The nanobody covered a surface of strands and loops on the molybdopterin synthase sulfur carrier subunit from Basidiomycota, where hydrophobic side chains lay alongside acidic ones. All structures and binding effects described here were predicted by a model, and experiments might show something different.

Target sequence: MSRPTITVLYFASASTATGLTTETVPIPESGQTLSELATILTARHPNASNLKEILDSSQWSVDCEMIDEPEKLVLKGGEEVAVICPVSGG

Starting nanobody: EVQLVESGGGLVQPGRSLTLSCAASGSISSQYAMGWYRQAPGKQRELVAAIRISGIKYADSVKGRFTISRDNAKNSIYLQMNSLRPEDTALYYCARLDFGSFFHWYWGQGTQVTVSS

Predicted structure:
């Protein structure tokens, strides 16, 4: 089998910047710390201006649970990771 | 706001079947997940089955026995529960997670399923 993967969900400005609503992202077999994911996604989308700023201001959910401390969560494969952009104007 | 109304619970003998229904009302969003959770007395609420954006997920304890489905026209989900066991006894909650501009869980009031002789 190849590397484990996760599914990333993009909403709002993140979806606009990437041109995607979903993306399958390979991760290392040893795991992927959630807090590092923004850097990985930015590298995958070099033409998406402002993606890093968008992701840095976003919250994250994993398998439908909001994650308070992304530096402590290690993705193993099969997770659904959502980029939750802050609500503007409201 | 989303309101969730569960139905279909009851008392059944082991080995029998039930179908749970959950109708959602209120705002419609294409960016949501829906599913069923259950809570037995003295235990934590646990996932039973969910229709996530990335696909359907079942708890290991119900795989092969339970089937979740969705009717988008009726804004409803269903849980077909076959080969029921006493261990399936619990209060079953319909749940919806809206991802959109406001990450928010909506929960129904629950429908009781009791499996006993």
């Amino acid at each position: 089998m190849s590397r484990p993967t996760i599914t990333v969900l993009y909403f709002a400005s993140a979806s606009t910047a990437t041109g995607l609503t979903t993306e399958t992202v390979p991760i290392p077999e040893s795991g992927q710390t959630l807090s590092e994911l923004a850097t990985i996604l930015t590298a995958r989308h070099p033409n998406a201006s402002n993606l890093k700023e968008i992701l840095d201001s976003s919250q994250w959910s994993v398998d439908c649970e909001m994650i308070d401390e992304p530096e402590k969560l290690v993705l193993k494969g099969g997770e659904e990771v959502a980029v939750i952009c802050p609500v503007s104007g409201g | 706001e989303v309101q969730l109304v569960e139905s279909g619970g009851g008392l059944v003998q082991p080995g029998r079947s039930l179908t749970l229904s959950c109708a959602a009302s209120g705002s419609i969003s294409s960016q949501y997940a829906m599913g069923w959770y259950r809570q037995a007395p003295g235990k934590q609420r646990e996932l039973v089955a969910a229709i996530r954006i990335s696909g359907i997920k079942y708890a290991d304890s119900v795989k092969g026995r339970f089937t979740i489905s969705r009717d988008n026209a009726k804004n409803s989900i269903y849980l077909q529960m076959n080969s029921l066991r006493p261990e399936d006894t619990a209060l079953y909650y319909c749940a919806r997670l809206d991802f959109g501009s406001f990450f928010h869980w909506y929960w129904g009031q629950g429908t009781q399923v009791t499996v006993s002789s």

Residues are numbered sequentially along each chain, not by an antibody scheme. At the start, the binder's CDR2 met target Thr7, Leu9, Asp63 and Glu80, while CDR1 reached target Phe11. CDR3 covered target Phe11, Ser61, Cys64, Met66, Ala82 and Ile84. Each trial mutated the best binder so far, called the parent, and was compared with it.

## Trial 1: positions 53 and 99

Mutating isoleucine 53 to tryptophan and phenylalanine 99 to serine decreased predicted affinity. In the parent, Ile53 rested against target Leu9, and Phe99 against target Phe11, Ala82 and Ile84. The variant could not be placed reliably, so crowding at 53 and lost hydrophobic contact at 99 are only possible causes.

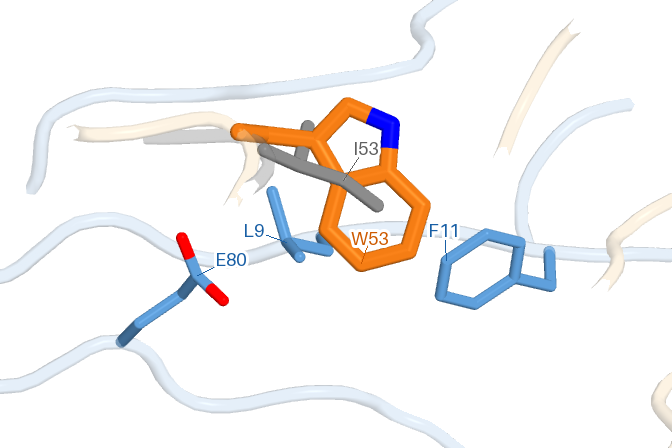
Isoleucine 53 to tryptophan, with the old side chain in gray, the new one in orange and target Leu9, Phe11 and Glu80 in blue. Throughout, dashed lines are the polar contacts of just the one model drawn; the text counts only contacts that most of the models share.

## Trial 2: positions 31 and 99

The calculation disfavored glutamine 31 to tyrosine combined with phenylalanine 99 to leucine. Both original residues touched target Phe11. Leucine may have covered that hydrophobic patch less well than an aromatic ring, but no dependable structure emerged, and the tyrosine could also have been responsible.

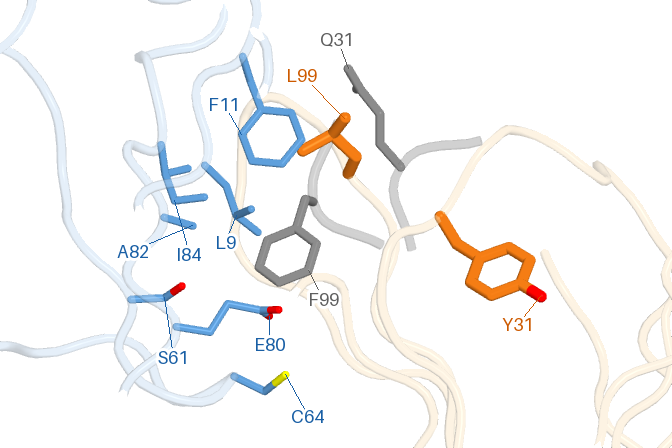
Glutamine 31 to tyrosine and phenylalanine 99 to leucine, overlaid on the parent's pose near target Phe11, Ala82 and Ile84.

## Trial 3: position 33

Alanine 33 to aspartate greatly increased predicted affinity, and the variant became the parent. Ala33 had only grazed target Cys64, whereas Asp33 sat against it, as binder Arg52 now did too. A closer fit may have helped. However, the aspartate also lay near the like charge of target Glu80, so the contacts do not fully explain the gain.

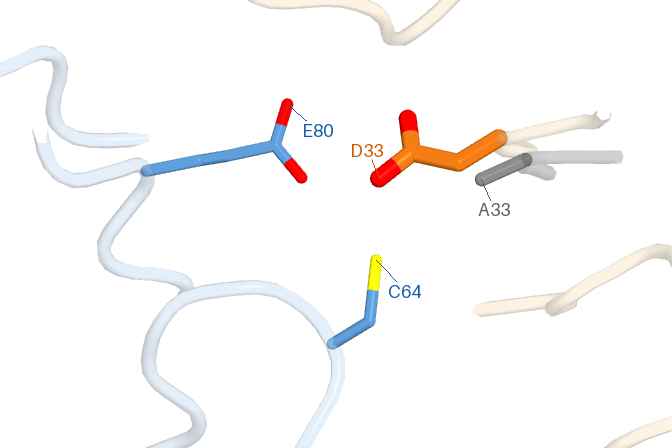
Alanine 33 to aspartate, beside target Cys64 and Glu80.

## Trial 4: positions 33 and 102

Changing aspartate 33 to alanine and phenylalanine 102 to glycine was disfavored by the calculation. Position 33 lost most of its contact with target Cys64, although binder Lys57 gained a salt bridge to target Asp63. Neither residue at 102 touched the target consistently. Given trial 3, losing the aspartate was the likelier cause.

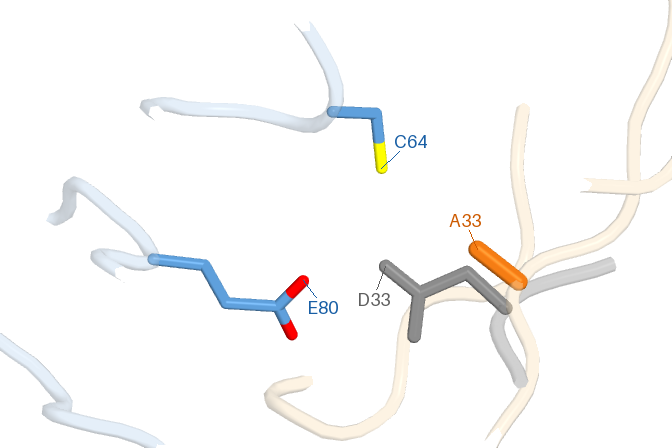
Aspartate 33 to alanine, with target Cys64 and Glu80.

## Trial 5: position 97

With leucine 97 to tyrosine, predicted affinity decreased sharply. Tyr97 still met target Cys64, but the binder shifted. Its Arg52 left target Cys64, and its Phe103 moved off target Ser61 and Met66 and reached Phe11. The larger ring probably did not fit the original arrangement, and a new salt bridge from binder Lys57 to target Asp63 did not compensate.

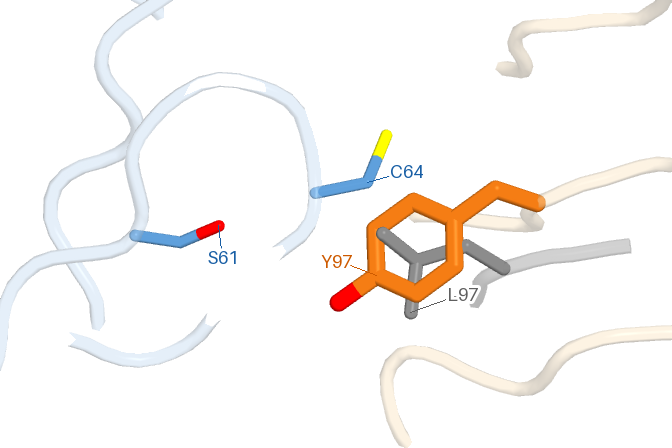
Leucine 97 to tyrosine, near target Ser61 and Cys64.

## Trial 6: positions 33 and 52

Aspartate 33 to alanine together with arginine 52 to leucine was strongly disfavored by the calculation. The binding geometry was uncertain. Leucine cannot replace the salt bridge from Arg52 to target Asp63, which plausibly added to the cost of removing Asp33.

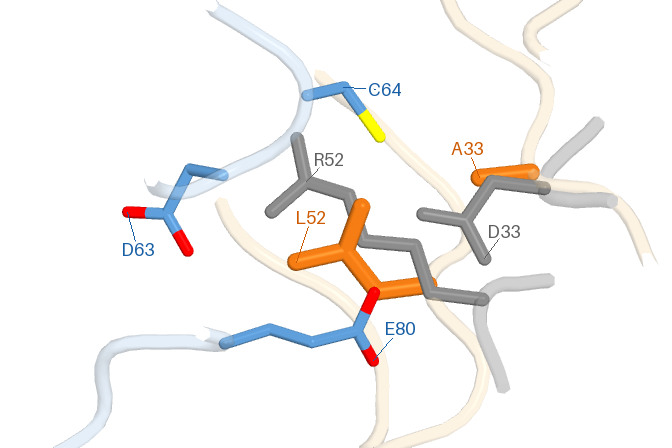
Aspartate 33 to alanine and arginine 52 to leucine, with target Asp63, Cys64 and Glu80.

## Trial 7: positions 53 and 97

Isoleucine 53 to valine plus leucine 97 to valine lowered predicted affinity. Val53 kept the contact with target Leu9 and the backbone hydrogen bond to target Glu80, and Val97 still touched target Cys64. These unchanged contacts do not explain the decrease, though shorter side chains may have filled the space less snugly.

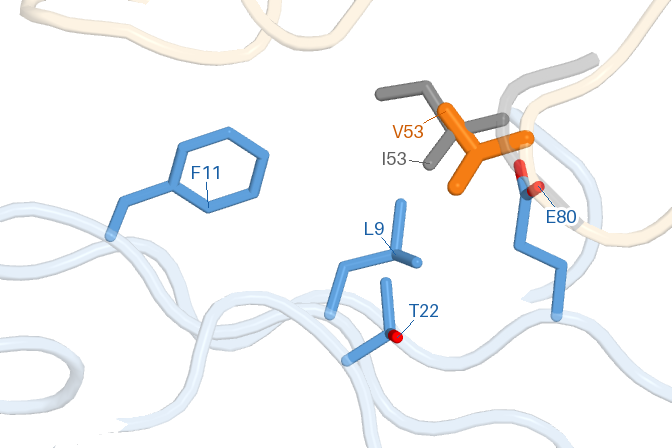
Isoleucine 53 to valine, among target Leu9, Phe11, Thr22 and Glu80.

## Trial 8: positions 52 and 97

Pairing arginine 52 to tyrosine with leucine 97 to isoleucine brought a large decrease in predicted affinity. The model found no reliable placement. Losing the positive charge beside target Asp63 and Glu80 was the bigger chemical change, but the trial did not separate the mutations.

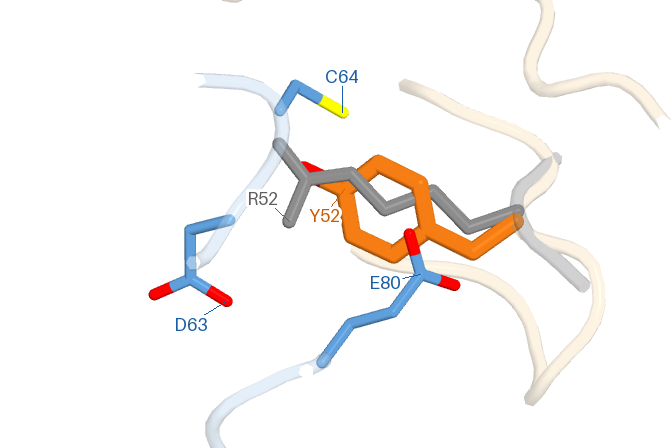
Arginine 52 to tyrosine, superimposed on the parent's pose by target Asp63, Cys64 and Glu80.

## Trial 9: positions 101 and 102

The calculation favored serine 101 to glycine with phenylalanine 102 to glycine, and both were carried forward. Position 101 skimmed target Val87 before and after, while Gly102 gained only a marginal contact with target Ile84. Such light contacts explain little. The glycines may instead have let CDR3 settle more easily against the surface.

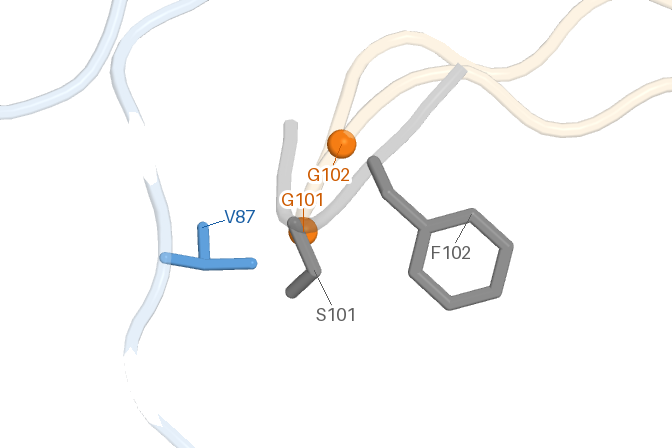
Serine 101 to glycine and phenylalanine 102 to glycine, with target Val87.

## Trial 10: positions 97 and 105

Leucine 97 to isoleucine and tryptophan 105 to lysine together increased predicted affinity, giving a new parent. Position 97 stayed against target Cys64. Where Trp105 had leaned on that cysteine, Lys105 hydrogen-bonded to its backbone and formed a salt bridge with target Glu65.

The binder's framework Tyr37 also gained hydrogen bonds to target Glu65 and the Cys64 backbone. Binder Arg52 traded its Cys64 contact for a hydrogen bond to the backbone of target Gly78, and binder Gln31 left target Phe11. The new polar network probably suited this acidic loop, though neither mutation was tested alone.

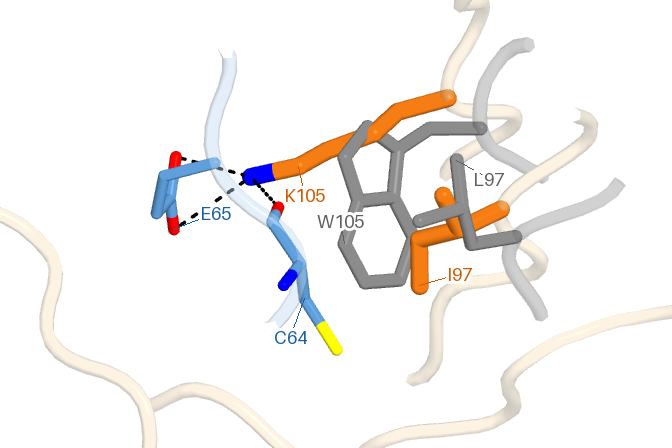
Leucine 97 to isoleucine and tryptophan 105 to lysine, beside target Cys64 and Glu65.

## Trial 11: positions 54 and 100

Serine 54 to arginine with glycine 100 to lysine was disfavored by the calculation. Arg54 reached target Gly78 and kept the backbone hydrogen bond to target Glu80, but lost the bond made by the serine hydroxyl to that glutamate. Lys100, like the glycine, only brushed target Phe11. The missing hydroxyl or a less flexible CDR3 could account for the result.

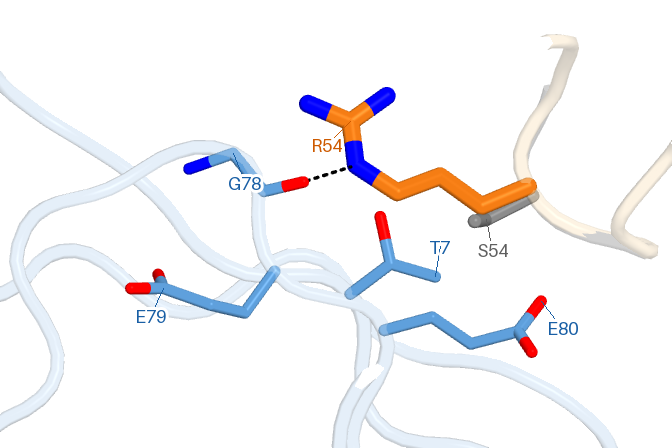
Serine 54 to arginine, near target Thr7, Gly78, Glu79 and Glu80.

## Trial 12: position 103

Mutating phenylalanine 103 to isoleucine decreased predicted affinity substantially. In the parent, the ring spanned target Ser61, Cys64, Glu65, Met66 and Ile84. Isoleucine no longer reached Glu65 or Ile84, and binder Tyr37 lost its hydrogen bonds to the target. The broad ring seemed both to cover this patch and to support the neighboring polar contacts.

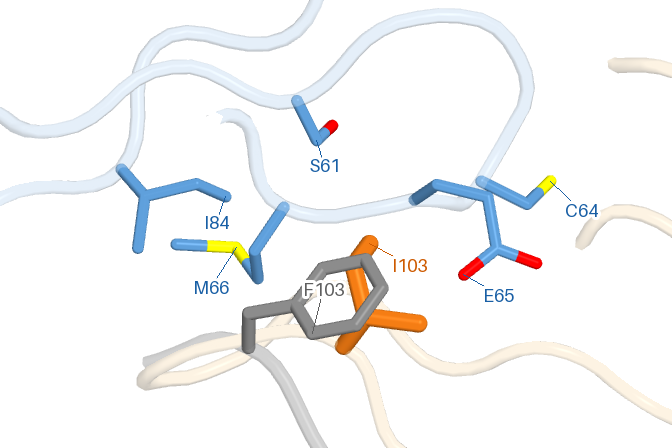
Phenylalanine 103 to isoleucine, with target Ser61, Cys64, Glu65, Met66 and Ile84.

## Trial 13: positions 52 and 53

Arginine 52 to glycine plus isoleucine 53 to leucine was heavily disfavored by the calculation. No trustworthy complex was obtained. Glycine removed the side chain that paired with target Asp63, and leucine may also have altered the fit against target Leu9.

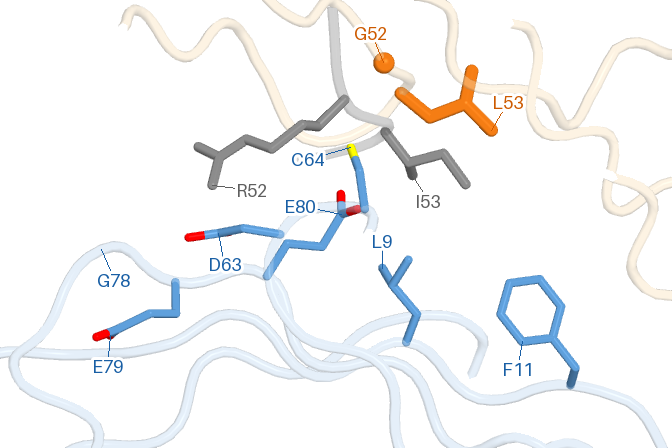
Arginine 52 to glycine and isoleucine 53 to leucine, overlaid on the parent's pose near target Leu9, Asp63, Gly78 and Glu80.

## Trial 14: positions 52 and 99

After arginine 52 to tyrosine and phenylalanine 99 to leucine, predicted affinity fell steeply. The binder's position was again unresolved. The pair probably weakened both the charge pairing with target Asp63 and the hydrophobic cover over target Leu9, Phe11 and Ala82.

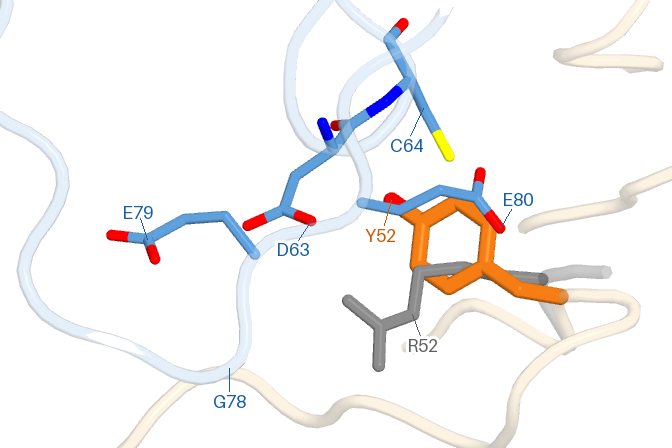
Arginine 52 to tyrosine, placed on the parent's pose beside target Asp63, Gly78 and Glu80.

## Trial 15: position 100

Glycine 100 to alanine left predicted affinity essentially unchanged, and the parent was kept. The added methyl group turned a glancing contact with target Phe11 into a fuller one, with no evident net benefit.

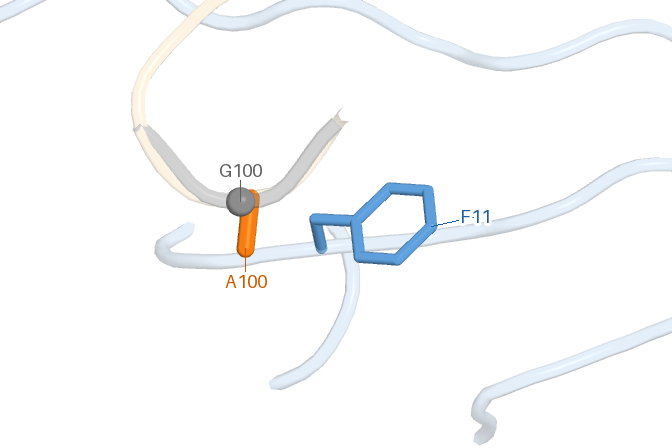
Glycine 100 to alanine, next to target Phe11.

## Trial 16: positions 33 and 103

Combining aspartate 33 to proline with phenylalanine 103 to tyrosine decreased predicted affinity. Pro33 still touched target Cys64, without placing a negative charge near target Glu80. Tyr103 hydrogen-bonded to the Cys64 backbone but gave up target Ser61, Glu65 and Ile84. Binder Tyr37 and Lys105 lost their own bonds to that backbone, and binder Phe99 left target Leu9. The new hydroxyl may have disrupted the network, although the proline could have contributed.

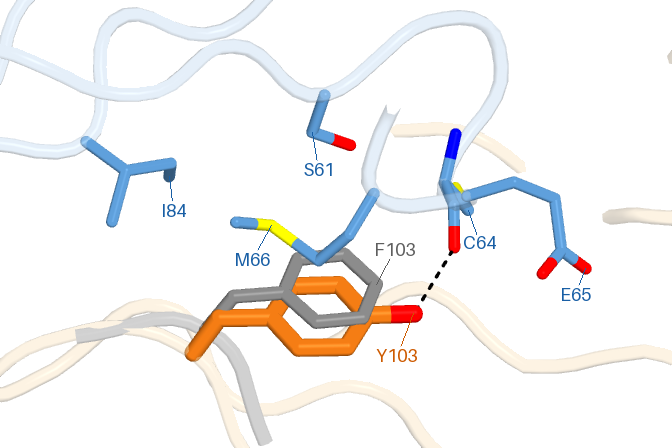
Phenylalanine 103 to tyrosine, among target Ser61, Cys64, Glu65, Met66 and Ile84.

## Trial 17: positions 52 and 53

Arginine 52 to methionine with isoleucine 53 to valine was strongly disfavored by the calculation. The variant had no well-defined binding mode. Methionine keeps much of arginine's length without its charge, which again suggested a need for the salt bridge to target Asp63, though Val53 may have shared the cost.

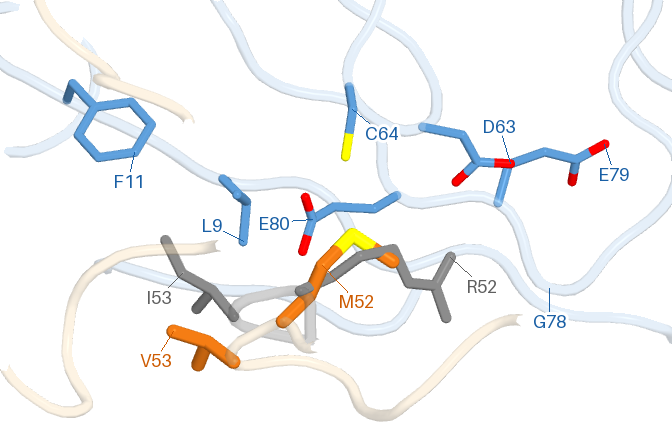
Arginine 52 to methionine and isoleucine 53 to valine, superimposed on the parent's pose near target Leu9, Asp63, Gly78 and Glu80.

## The resulting design and the target's preferences

The best design came from trial 10, and its predicted affinity was far above that of the start. It carried alanine 33 to aspartate, leucine 97 to isoleucine, serine 101 to glycine, phenylalanine 102 to glycine and tryptophan 105 to lysine. Its interface was modelled with confidence.

Final nanobody: EVQLVESGGGLVQPGRSLTLSCAASGSISSQYDMGWYRQAPGKQRELVAAIRISGIKYADSVKGRFTISRDNAKNSIYLQMNSLRPEDTALYYCARIDFGGGFHKYWGQGTQVTVSS

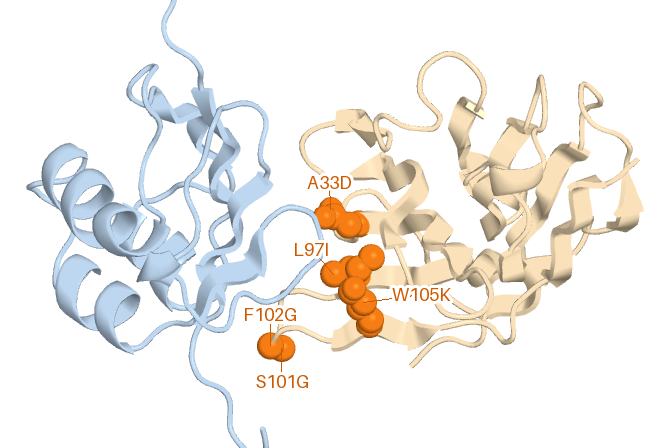
The whole final complex, with the target in pale blue, the binder in pale orange and the side chains that differ from the start as orange spheres.

The predictions favored a binder that met the target's acidic loop with positive charges and hydrogen-bond donors. Binder Arg52 and Lys57 paired with target Asp63, while binder Lys105 and Tyr37 engaged target Glu65 and the Cys64 backbone. Phenylalanine was preferred at 103, over target Met66 and Ile84, and apparently at 99, over target Leu9, Phe11 and Ala82. Binder Ile53 and Ser54 supplied a hydrophobic contact with target Leu9 and hydrogen bonds to target Glu80. Aspartate was much preferred to alanine at 33, a mid-sized aliphatic residue suited 97, and glycines were favored as a pair at 101 and 102.

The calculation argued most directly against tyrosine at 97 and isoleucine at 103. Every variant that replaced binder Arg52, Ile53, Ser54 or Phe99 was also disfavored, always strongly for Arg52, although each of those variants carried a second mutation.